Minibinder variants against lachrymatory-factor synthase

The target was lachrymatory-factor synthase, with this sequence: METAAYHHHDHHRQVVDHHDQQHQKKWEGEASTELKTCKPQQVWPLLEDFFGLNKWFPTLSICLPVEGLSGQPGCVRYCAGFKTPVDDRNNKTSSKKEIRVNWTKQKLLSTDRTRMVFSYSIVDGNVGFHSYVSTVKVAPTEEGGCSIKWWYEVEPVEGWKPQDLDGFIGKGLQVMATRMEEALQAYVEVTKS

The starting design was this 85-residue minibinder: MSEKEEIIEILRELVRRNKHAREKAIFMYALAEEGLDISEFLEEFKDVVSEPDLLEKADKLIELARTSEYDEFVDALKEVVMEMR

In silico complex, binder last:
Amino acid sequence: METAAYHHHDHHRQVVDHHDQQHQKKWEGEASTELKTCKPQQVWPLLEDFFGLNKWFPTLSICLPVEGLSGQPGCVRYCAGFKTPVDDRNNKTSSKKEIRVNWTKQKLLSTDRTRMVFSYSIVDGNVGFHSYVSTVKVAPTEEGGCSIKWWYEVEPVEGWKPQDLDGFIGKGLQVMATRMEEALQAYVEVTKS
Amino acid sequence: MSEKEEIIEILRELVRRNKHAREKAIFMYALAEEGLDISEFLEEFKDVVSEPDLLEKADKLIELARTSEYDEFVDALKEVVMEMR
């Protein structure tokens, strides 16, 4: 029903060429882990299952499809229930109680099975992530196992420090590797019997 | 038909036909998994749908939720959300 110009033209402020006000650079970080007992072809499918992340990443209770088909660029997962380092520090709130669950909607941007790499962005949420992009790559190691490398960039997150995000991703990745190794070992034991 | 079964049927229809209702259901499930009370979000199903028959279903859902046991509604919600996997 609305016209193509649902706002009339006005000149409240000119933000064209105001790029110089943005002195803060994006935060960038990278973490990796090794799975000494697993090969890339065992690990990649676990991550390629875009809607299965909560099986591996700690404290994430929900990961469910909300748009598209798993593994196709453009699909969106709803991730919720995670706790952040900032949540732990904010225990000093007054007697006023705030009921909240952290959530994000994450969109698959690209996936390449041959290179075992995918990227995604956060397109919505209540954590304050803006322009967040992550890239995840699985690769063989010289010792016959595999590594997972997880890179991100994001605009500075209000109320956070860069090391908060580094720690969240790095610790999560270590737990993920342990869970994947345990799950893949249990599969081998069941199939032997 | 039990109230729980009727709640499940209505939730399935809302979630199937409206993406905002789907996301609302997931959010409420996430709260329930944290042990938090979801009652205050029931009315929001009406805020996220616009189709007349979905509005009627949302009204019925809220009425059923008010007359049923809280744990019964939560169980119905979990069943529907878990079908999304």
């Amino acid at each position: 029903m609305e016209t193509a110009a649902y706002h009339h033209h006005d000149h409240h402020r000119q933000v064209v060429d105001h790029h110089d006000q943005q002195h803060q650079k994006k935060w960038e970080g990278e973490a990796s882990t090794e799975l000494k007992t697993c090969k890339p072809q065992q690990v990649w499918p676990l991550l390629e299952d875009f809607f299965g992340l909560n099986k591996w990443f700690p404290t994430l209770s929900i990961c469910l499809p909300v748009e598209g088909l798993s593994g196709q660029p453009g699909c969106v997962r709803y991730c919720a229930g995670f706790k952040t380092p900032v949540d732990d520090r904010n225990n000093k709130t007054s007697s006023k109680k705030e009921i909240r669950v952290n959530w994000t909607k994450q969109k698959l941007l690209s996936t390449d099975r041959t290179r075992m790499v995918f990227s995604y962005s956060i397109v919505d949420g209540n954590v304050g992530f803006h322009s967040y992009v992550s890239t995840v790559k699985v690769a063989p190691t010289e010792e016959g196992g595999c590594s997972i490398k997880w890179w991100y960039e994001v605009e500075p997150v209000e109320g956070w420090k860069p090391q908060d995000l580094d720690g969240f991703i790095g610790k999560g990745l270590q737990v993920m590797a342990t869970r994947m190794e345990e799950a893949l070992q249990a599969y081998v034991e069941v199939t032997k019997s | 038909m039990s109230e729980k079964e009727e709640i499940i049927e209505i939730l399935r229809e809302l979630v199937r036909r409206n993406k905002h209702a789907r996301e609302k259901a997931i959010f409420m499930y996430a709260l329930a998994e944290e042990g938090l009370d979801i009652s205050e979000f029931l009315e929001e199903f009406k805020d996220v749908v616009s189709e007349p028959d979905l509005l009627e279903k949302a009204d019925k859902l809220i009425e059923l939720a008010r007359t049923s046991e809280y744990d019964e509604f939560v169980d119905a919600l979990k069943e529907v959300v878990m079908e999304m996997r």

All structures and binding effects here are model predictions, not experimental findings.

Trial 1 was E34Q, and the predicted binding call was essentially no change. E34, in the binder's second helix, had formed a salt bridge with target K83 and rested against target V101. Glutamine, similar in size but neutral, instead hydrogen-bonded to K83 and to the backbone of target G81. Elsewhere, the salt bridge from binder K19 to target E67 was lost. Hydrogen bonding could apparently stand in for the charge pair at this target loop, but brought no advantage, so the starting design remained the running best.

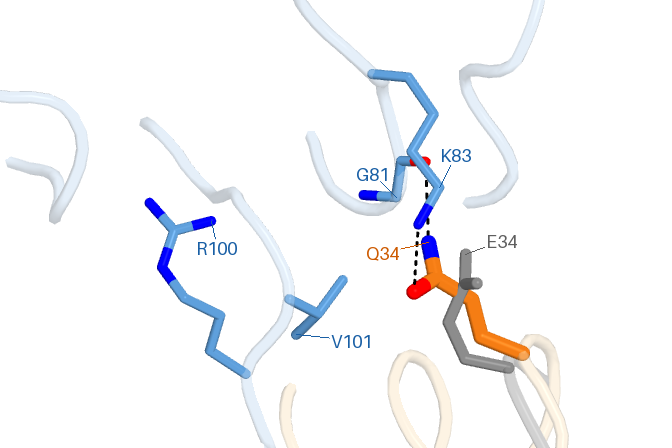
E34Q, with the old side chain in gray, the new one in orange, and target G81, K83, R100 and V101 in blue. Only one of the repeated predictions is pictured each time, with dashes for its possible hydrogen bonds; the description keeps to bonds found in a majority of the models.

With L31F in place for trial 2, the binder was predicted to underperform the running best. Both leucine and phenylalanine leaned on target V101 from helix 2, so the larger ring found no new partner, while binder I26 lost contact with target I62. The extra bulk may have disturbed how the helix sat on the target. Leucine stayed.

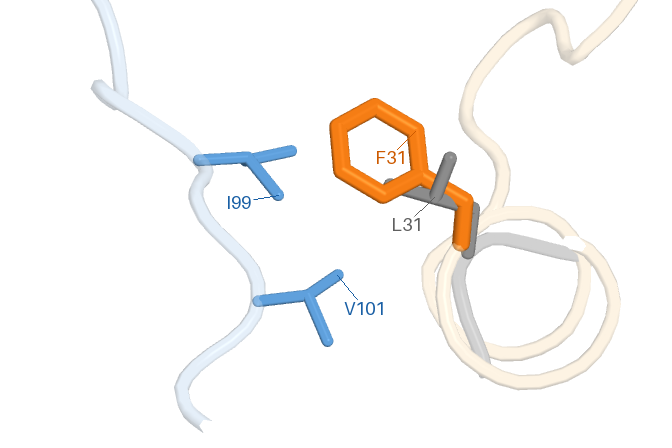
L31F beside target I99 and V101.

Trial 3 put R22N on the binder, and computed binding was down against the running best. The arginine had reached from helix 2 to hydrogen-bond with the backbone of target V66, a strand residue that the much shorter asparagine only grazed. Binder E34 also exchanged its salt bridge with target K83 for a hydrogen bond to target S61. Length probably mattered here, since asparagine can also donate hydrogen bonds but has far less reach. R22 was retained.

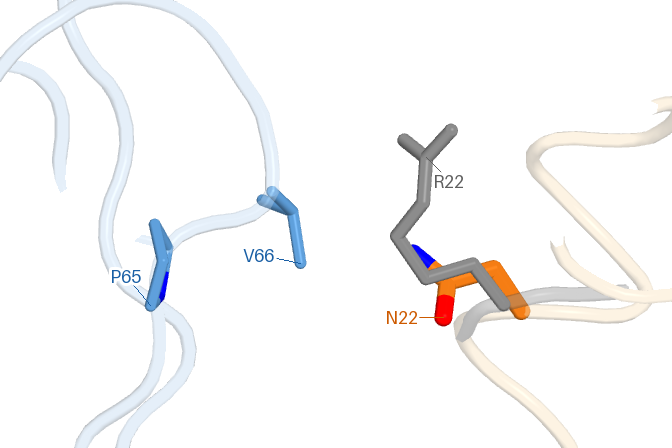
R22N with target P65 and V66.

Following I26Q in trial 4, the modelled complex was far less stable, and the mutation was dropped. I26, in the middle of helix 2, had nestled against target I62, L64 and Y78, a largely hydrophobic patch on the strands. The variant could not be placed reliably on the target, so its contacts are unknown. A likely reason is that a polar amide gives up favorable interactions with water when pressed against such a surface, and gets little back.

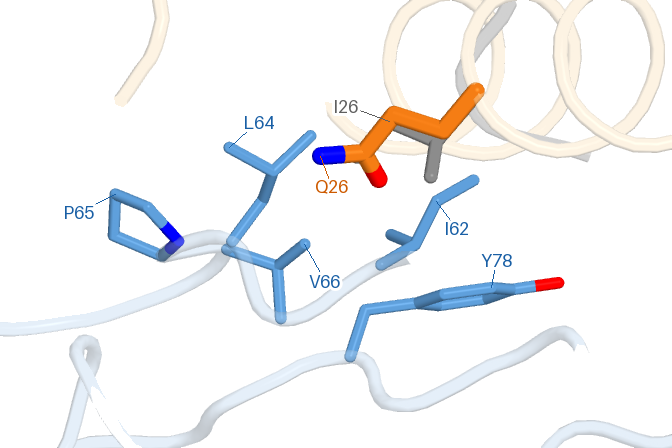
I26Q laid onto the earlier design's pose, with target I62, L64, P65, V66 and Y78.

In trial 5, the binder with N18S was expected to bind about as avidly as the running best. Neither asparagine nor serine made a lasting target contact from this binder loop, which fits a neutral exchange of small polar residues. Binder I26 lost its contact with target I62 at no evident cost. The mutation was not carried forward.

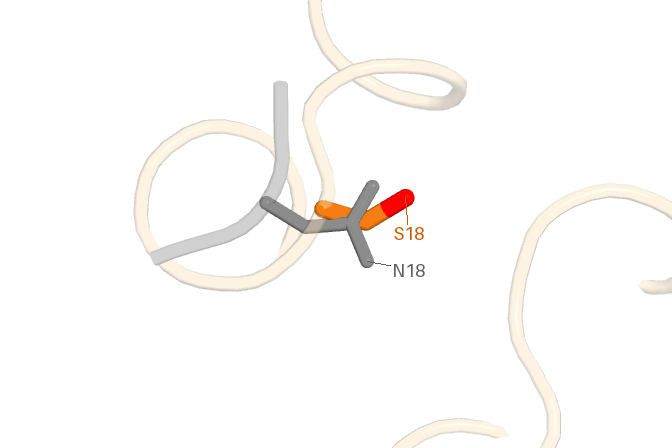
N18S, with no target residue near enough to be drawn.

For M84I in trial 6, the computed binding call was no real change. Methionine, in the binder's fifth helix, had lain against target L64, whereas isoleucine lay against the neighboring P65. This looked like an even trade of nonpolar contact, and the starting design remained the running best.

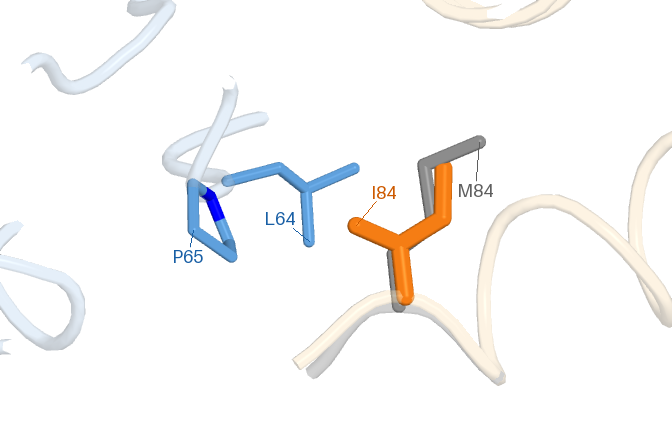
M84I next to target L64 and P65.

With E33Q in place for trial 7, the binder was predicted to outbind the running best. The glutamate, in helix 2, had no consistent target partner, and glutamine merely brushed target S61. Meanwhile, binder K19 lost its salt bridge with target E67, and binder I26 its contact with target I62. These contacts do not explain the gain. The E33Q design became the running best.

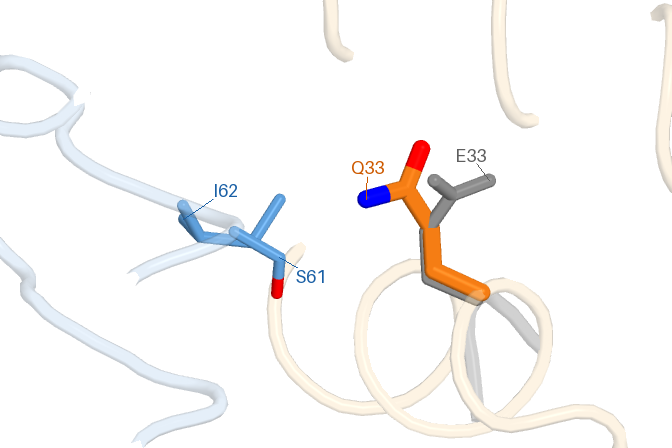
E33Q near target S61 and I62.

Trial 8 put I26R on the binder, and predicted binding fell far below the running best. Isoleucine had been seated on target L64 and Y78, but arginine only skimmed target L64 and P65, and the binder shifted. Binder F27 picked up target Y78 and A80, and binder L31 picked up target I62, while binder E23, Y29 and R85 lost their packing against target K105, I62 and L64, respectively. As with glutamine, the hydrophobic patch seemed to accommodate a polar side chain poorly. I26 stayed.

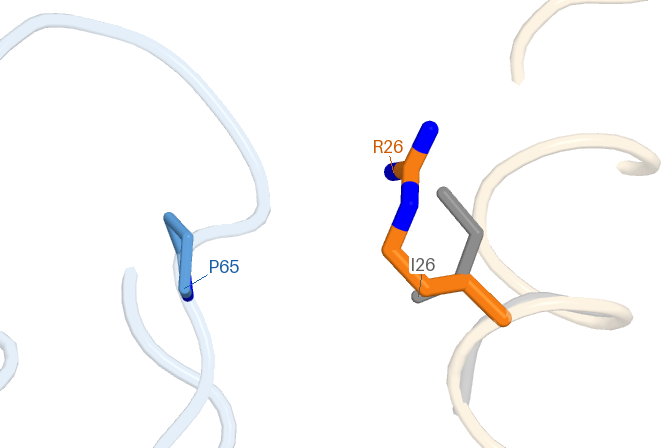
I26R near target P65, with the old binder laid onto the new pose.

Following E23D in trial 9, the complex was computed to be more stable. E23, in helix 2, had lain against target V66, Y78 and K105 and formed a salt bridge with that lysine. Aspartate, one methylene shorter, kept the salt bridge and the Y78 contact. Nearby, binder I26 regained target I62, and binder R22 settled against target V66, though it also came close to the like charge of K105. The shorter acid may have let the helix fit more snugly while preserving the charge pair. E23D joined E33Q in the running best.

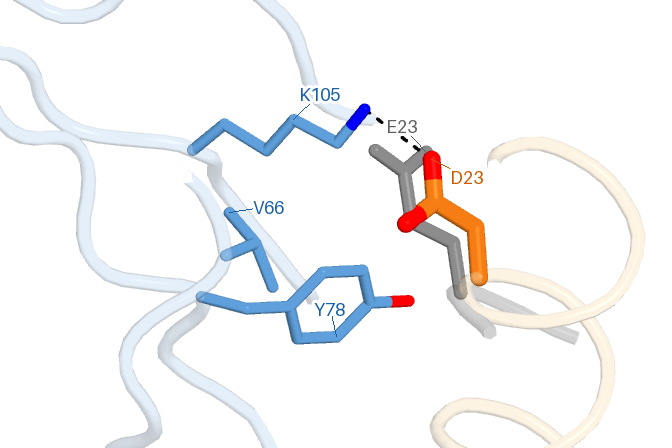
E23D with target V66, Y78 and K105.

In trial 10, the binder with E34Y was expected to bind far less avidly than the running best. The glutamate's salt bridge with target K83 and its contact with target V101 disappeared, and the binder took a different pose, with the tyrosine against target I62 and L64. Since glutamine had been tolerated, loss of charge alone was an unlikely cause. More plausibly, the large aromatic ring did not suit the original site beside K83. The mutation was discarded.

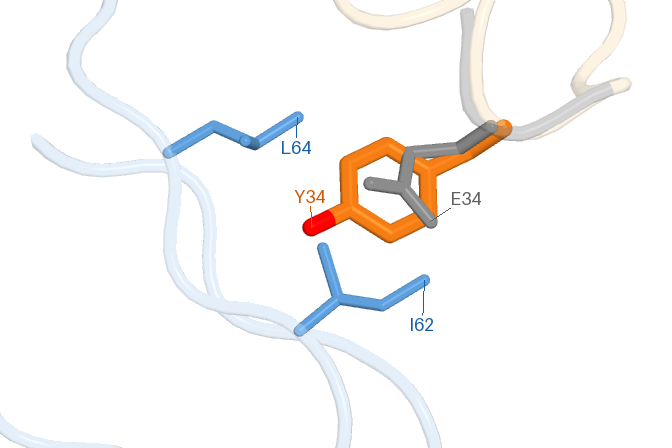
E34Y with target I62 and L64, the old binder laid onto the new pose.

The modelled binding call for R85S in trial 11 was about even. The binder's last residue had rested on target L64 as arginine, and as serine it made only glancing contact with target L64 and P65. That terminal packing apparently contributed little, and the running best was unchanged.

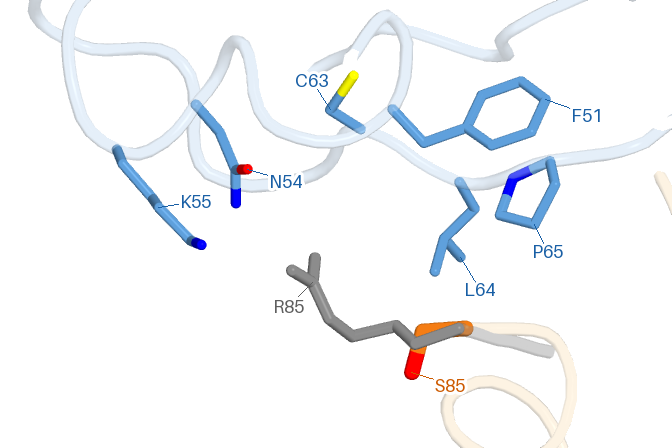
R85S among target F51, N54, K55, C63, L64 and P65.

With V81F in place for trial 12, the binder was predicted to underperform the running best by a wide margin. Valine, in helix 5, had lightly touched target L64, while phenylalanine held no stable target contact. The pose shifted, separating binder I26 from target I62 and binder R85 from target L64. The ring may have crowded the binder's own helices and altered the face they presented, although the target contacts cannot establish that. V81 was kept.

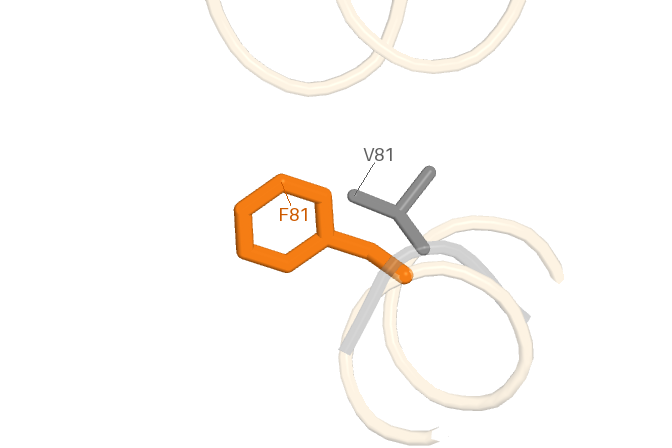
V81F, with the old binder laid onto the new pose and no target residue close enough to be drawn.

Trial 13 put E34R on the binder, and computed binding was sharply down against the running best. The contacts with target K83 and V101 were again lost, and arginine ended up against target L64 in a different pose. Repulsion from K83 probably added to the difficulty of fitting a larger side chain. Taken with glutamine and tyrosine, this suggested that position 34 needed a moderately sized hydrogen-bond acceptor. Glutamate stayed.

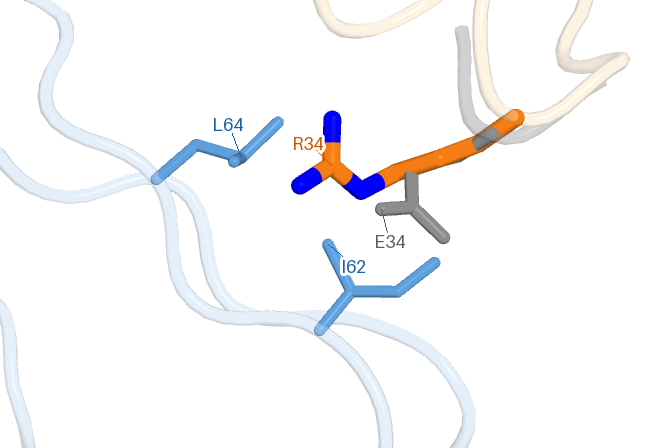
E34R with target I62 and L64, the old binder overlaid on the new pose.

Following L31P in trial 14, the predicted complex was much less stable. Leucine had rested against target V101, and the proline variant gave no dependable binding pose. Proline lacks the backbone NH needed for helical hydrogen bonding, so it likely distorted helix 2, which carried most of the interface. Leucine, having fared better than either replacement, was retained.

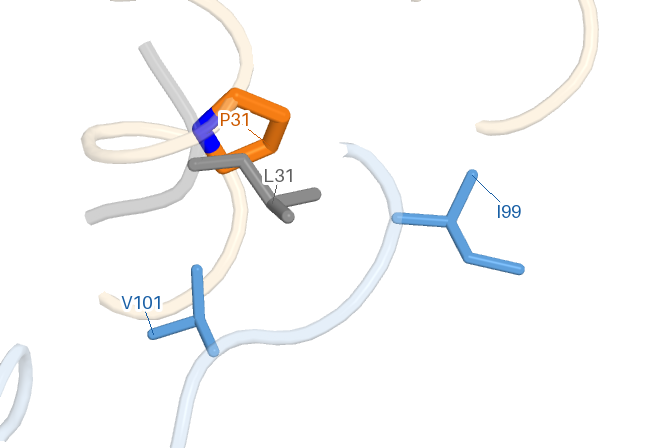
L31P laid onto the earlier design's pose, beside target I99 and V101.

In trial 15, the binder with D23I was expected to bind much less avidly than the running best. Aspartate had paired with target K105 and lain against target Y78, whereas the isoleucine variant's placement was uncertain. Both acids at this position had formed the salt bridge, which isoleucine cannot make, so the lysine's need for a charged partner is a reasonable inference. D23 stayed.

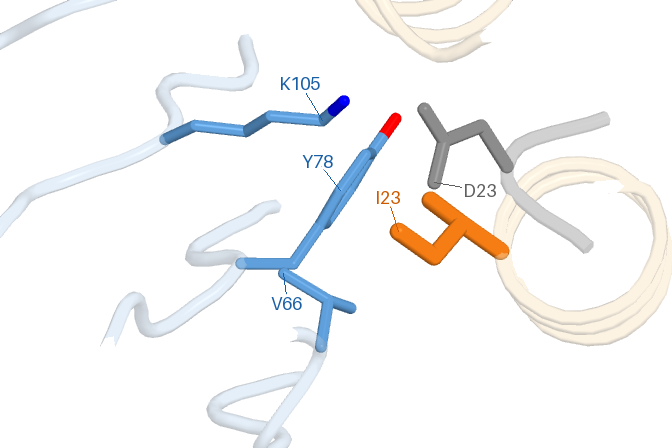
D23I laid onto the earlier design's pose, with target V66, Y78 and K105.

For R85W in trial 16, the predicted binding call was a large loss. Tryptophan lay against target P65 as well as L64, the arginine's partner. Over in helix 2, however, binder D23 lost target Y78 and binder I26 lost target I62. Given that serine had been harmless, accommodating a rigid, bulky ring at the terminus may have unsettled the more valuable part of the interface. The mutation was dropped.

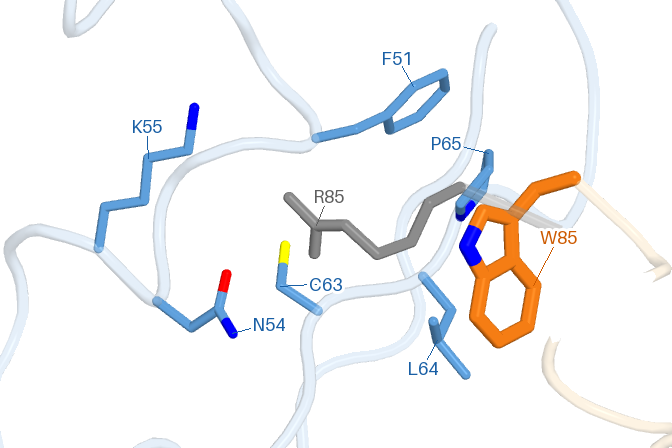
R85W among target F51, N54, K55, C63, L64 and P65.

With A30T in place for trial 17, the binder was computed to fall far short of the running best. The alanine sat in helix 2, just within reach of target I62, A80 and V101, and no trustworthy pose emerged for threonine. Those light contacts may have marked a tight space with room for little more than a methyl group. Threonine is also beta-branched and less favorable in a helix. A30 was retained.

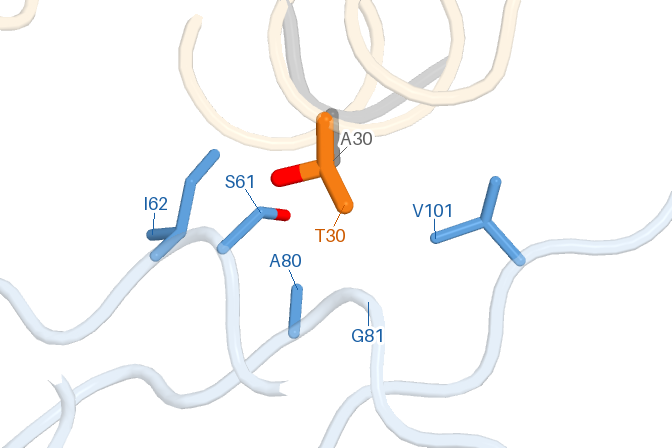
A30T laid onto the earlier design's pose, with target S61, I62, A80, G81 and V101.

Following F27Y in trial 18, the modelled complex was more stable. Phenylalanine, in helix 2, had pressed against target V101 and W103. Tyrosine preserved that packing and added a hydrogen bond to the backbone of V101. Binder L31 also gained contact with target I99, while binder I26 lost target I62. The benefit plausibly came from the hydroxyl finding a backbone partner in the target loop without sacrificing the ring's contacts. F27Y was carried forward.

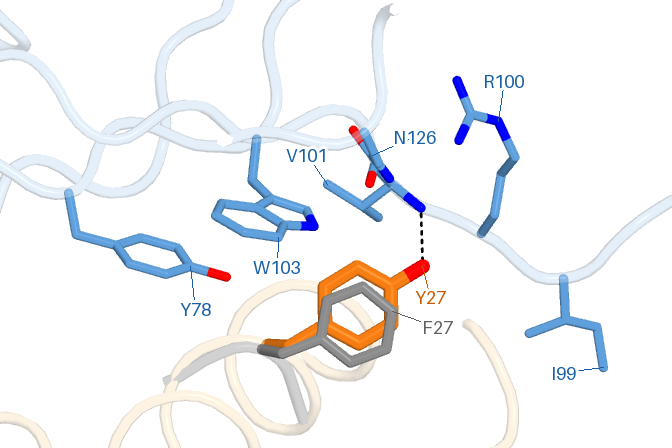
F27Y with target Y78, I99, R100, V101, W103 and N126.

The overall best design combined E23D, F27Y and E33Q. It was predicted to bind far better than the starting design, and its interface was modelled with confidence. Its sequence was: MSEKEEIIEILRELVRRNKHARDKAIYMYALAQEGLDISEFLEEFKDVVSEPDLLEKADKLIELARTSEYDEFVDALKEVVMEMR

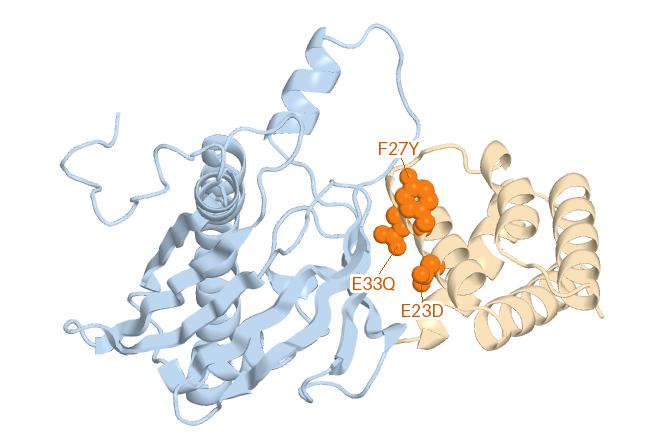
The whole final complex, with the target in pale blue, the binder in pale orange, and the side chains changed by E23D, F27Y and E33Q as orange spheres.

Overall, the predictions favored an interface carried by binder helix 2, with a hydrophobic middle and polar anchors on either side. In the middle, they favored a nonpolar I26 against target L64 and Y78, a small A30, and an aliphatic L31 against target I99, R100 and V101. Position 27 did best as tyrosine, which both covered target V101 and W103 and bonded to the V101 backbone. The preferred anchors were a long hydrogen-bond donor at 22 for the backbone of target V66, a short acid at 23 for target K105, and glutamate or glutamine at 34 for target K83. Glutamine was preferred to glutamate at 33, for reasons the contacts left unclear. Around these in the final model, binder K19 paired with target E67, binder Y29 met target I62, binder L36 and F41 met target I99, and binder M82 and R85 met target L64, though of these only R85 was varied.

The predictions tolerated N18S, M84I and R85S at the binder's margins. They argued against polar or charged residues at 26, asparagine's short reach at 22, a hydrophobic replacement for the acid at 23, branching at 30, proline within helix 2, a bulky or positive residue at 34, and large aromatic rings at 31, 81 or 85.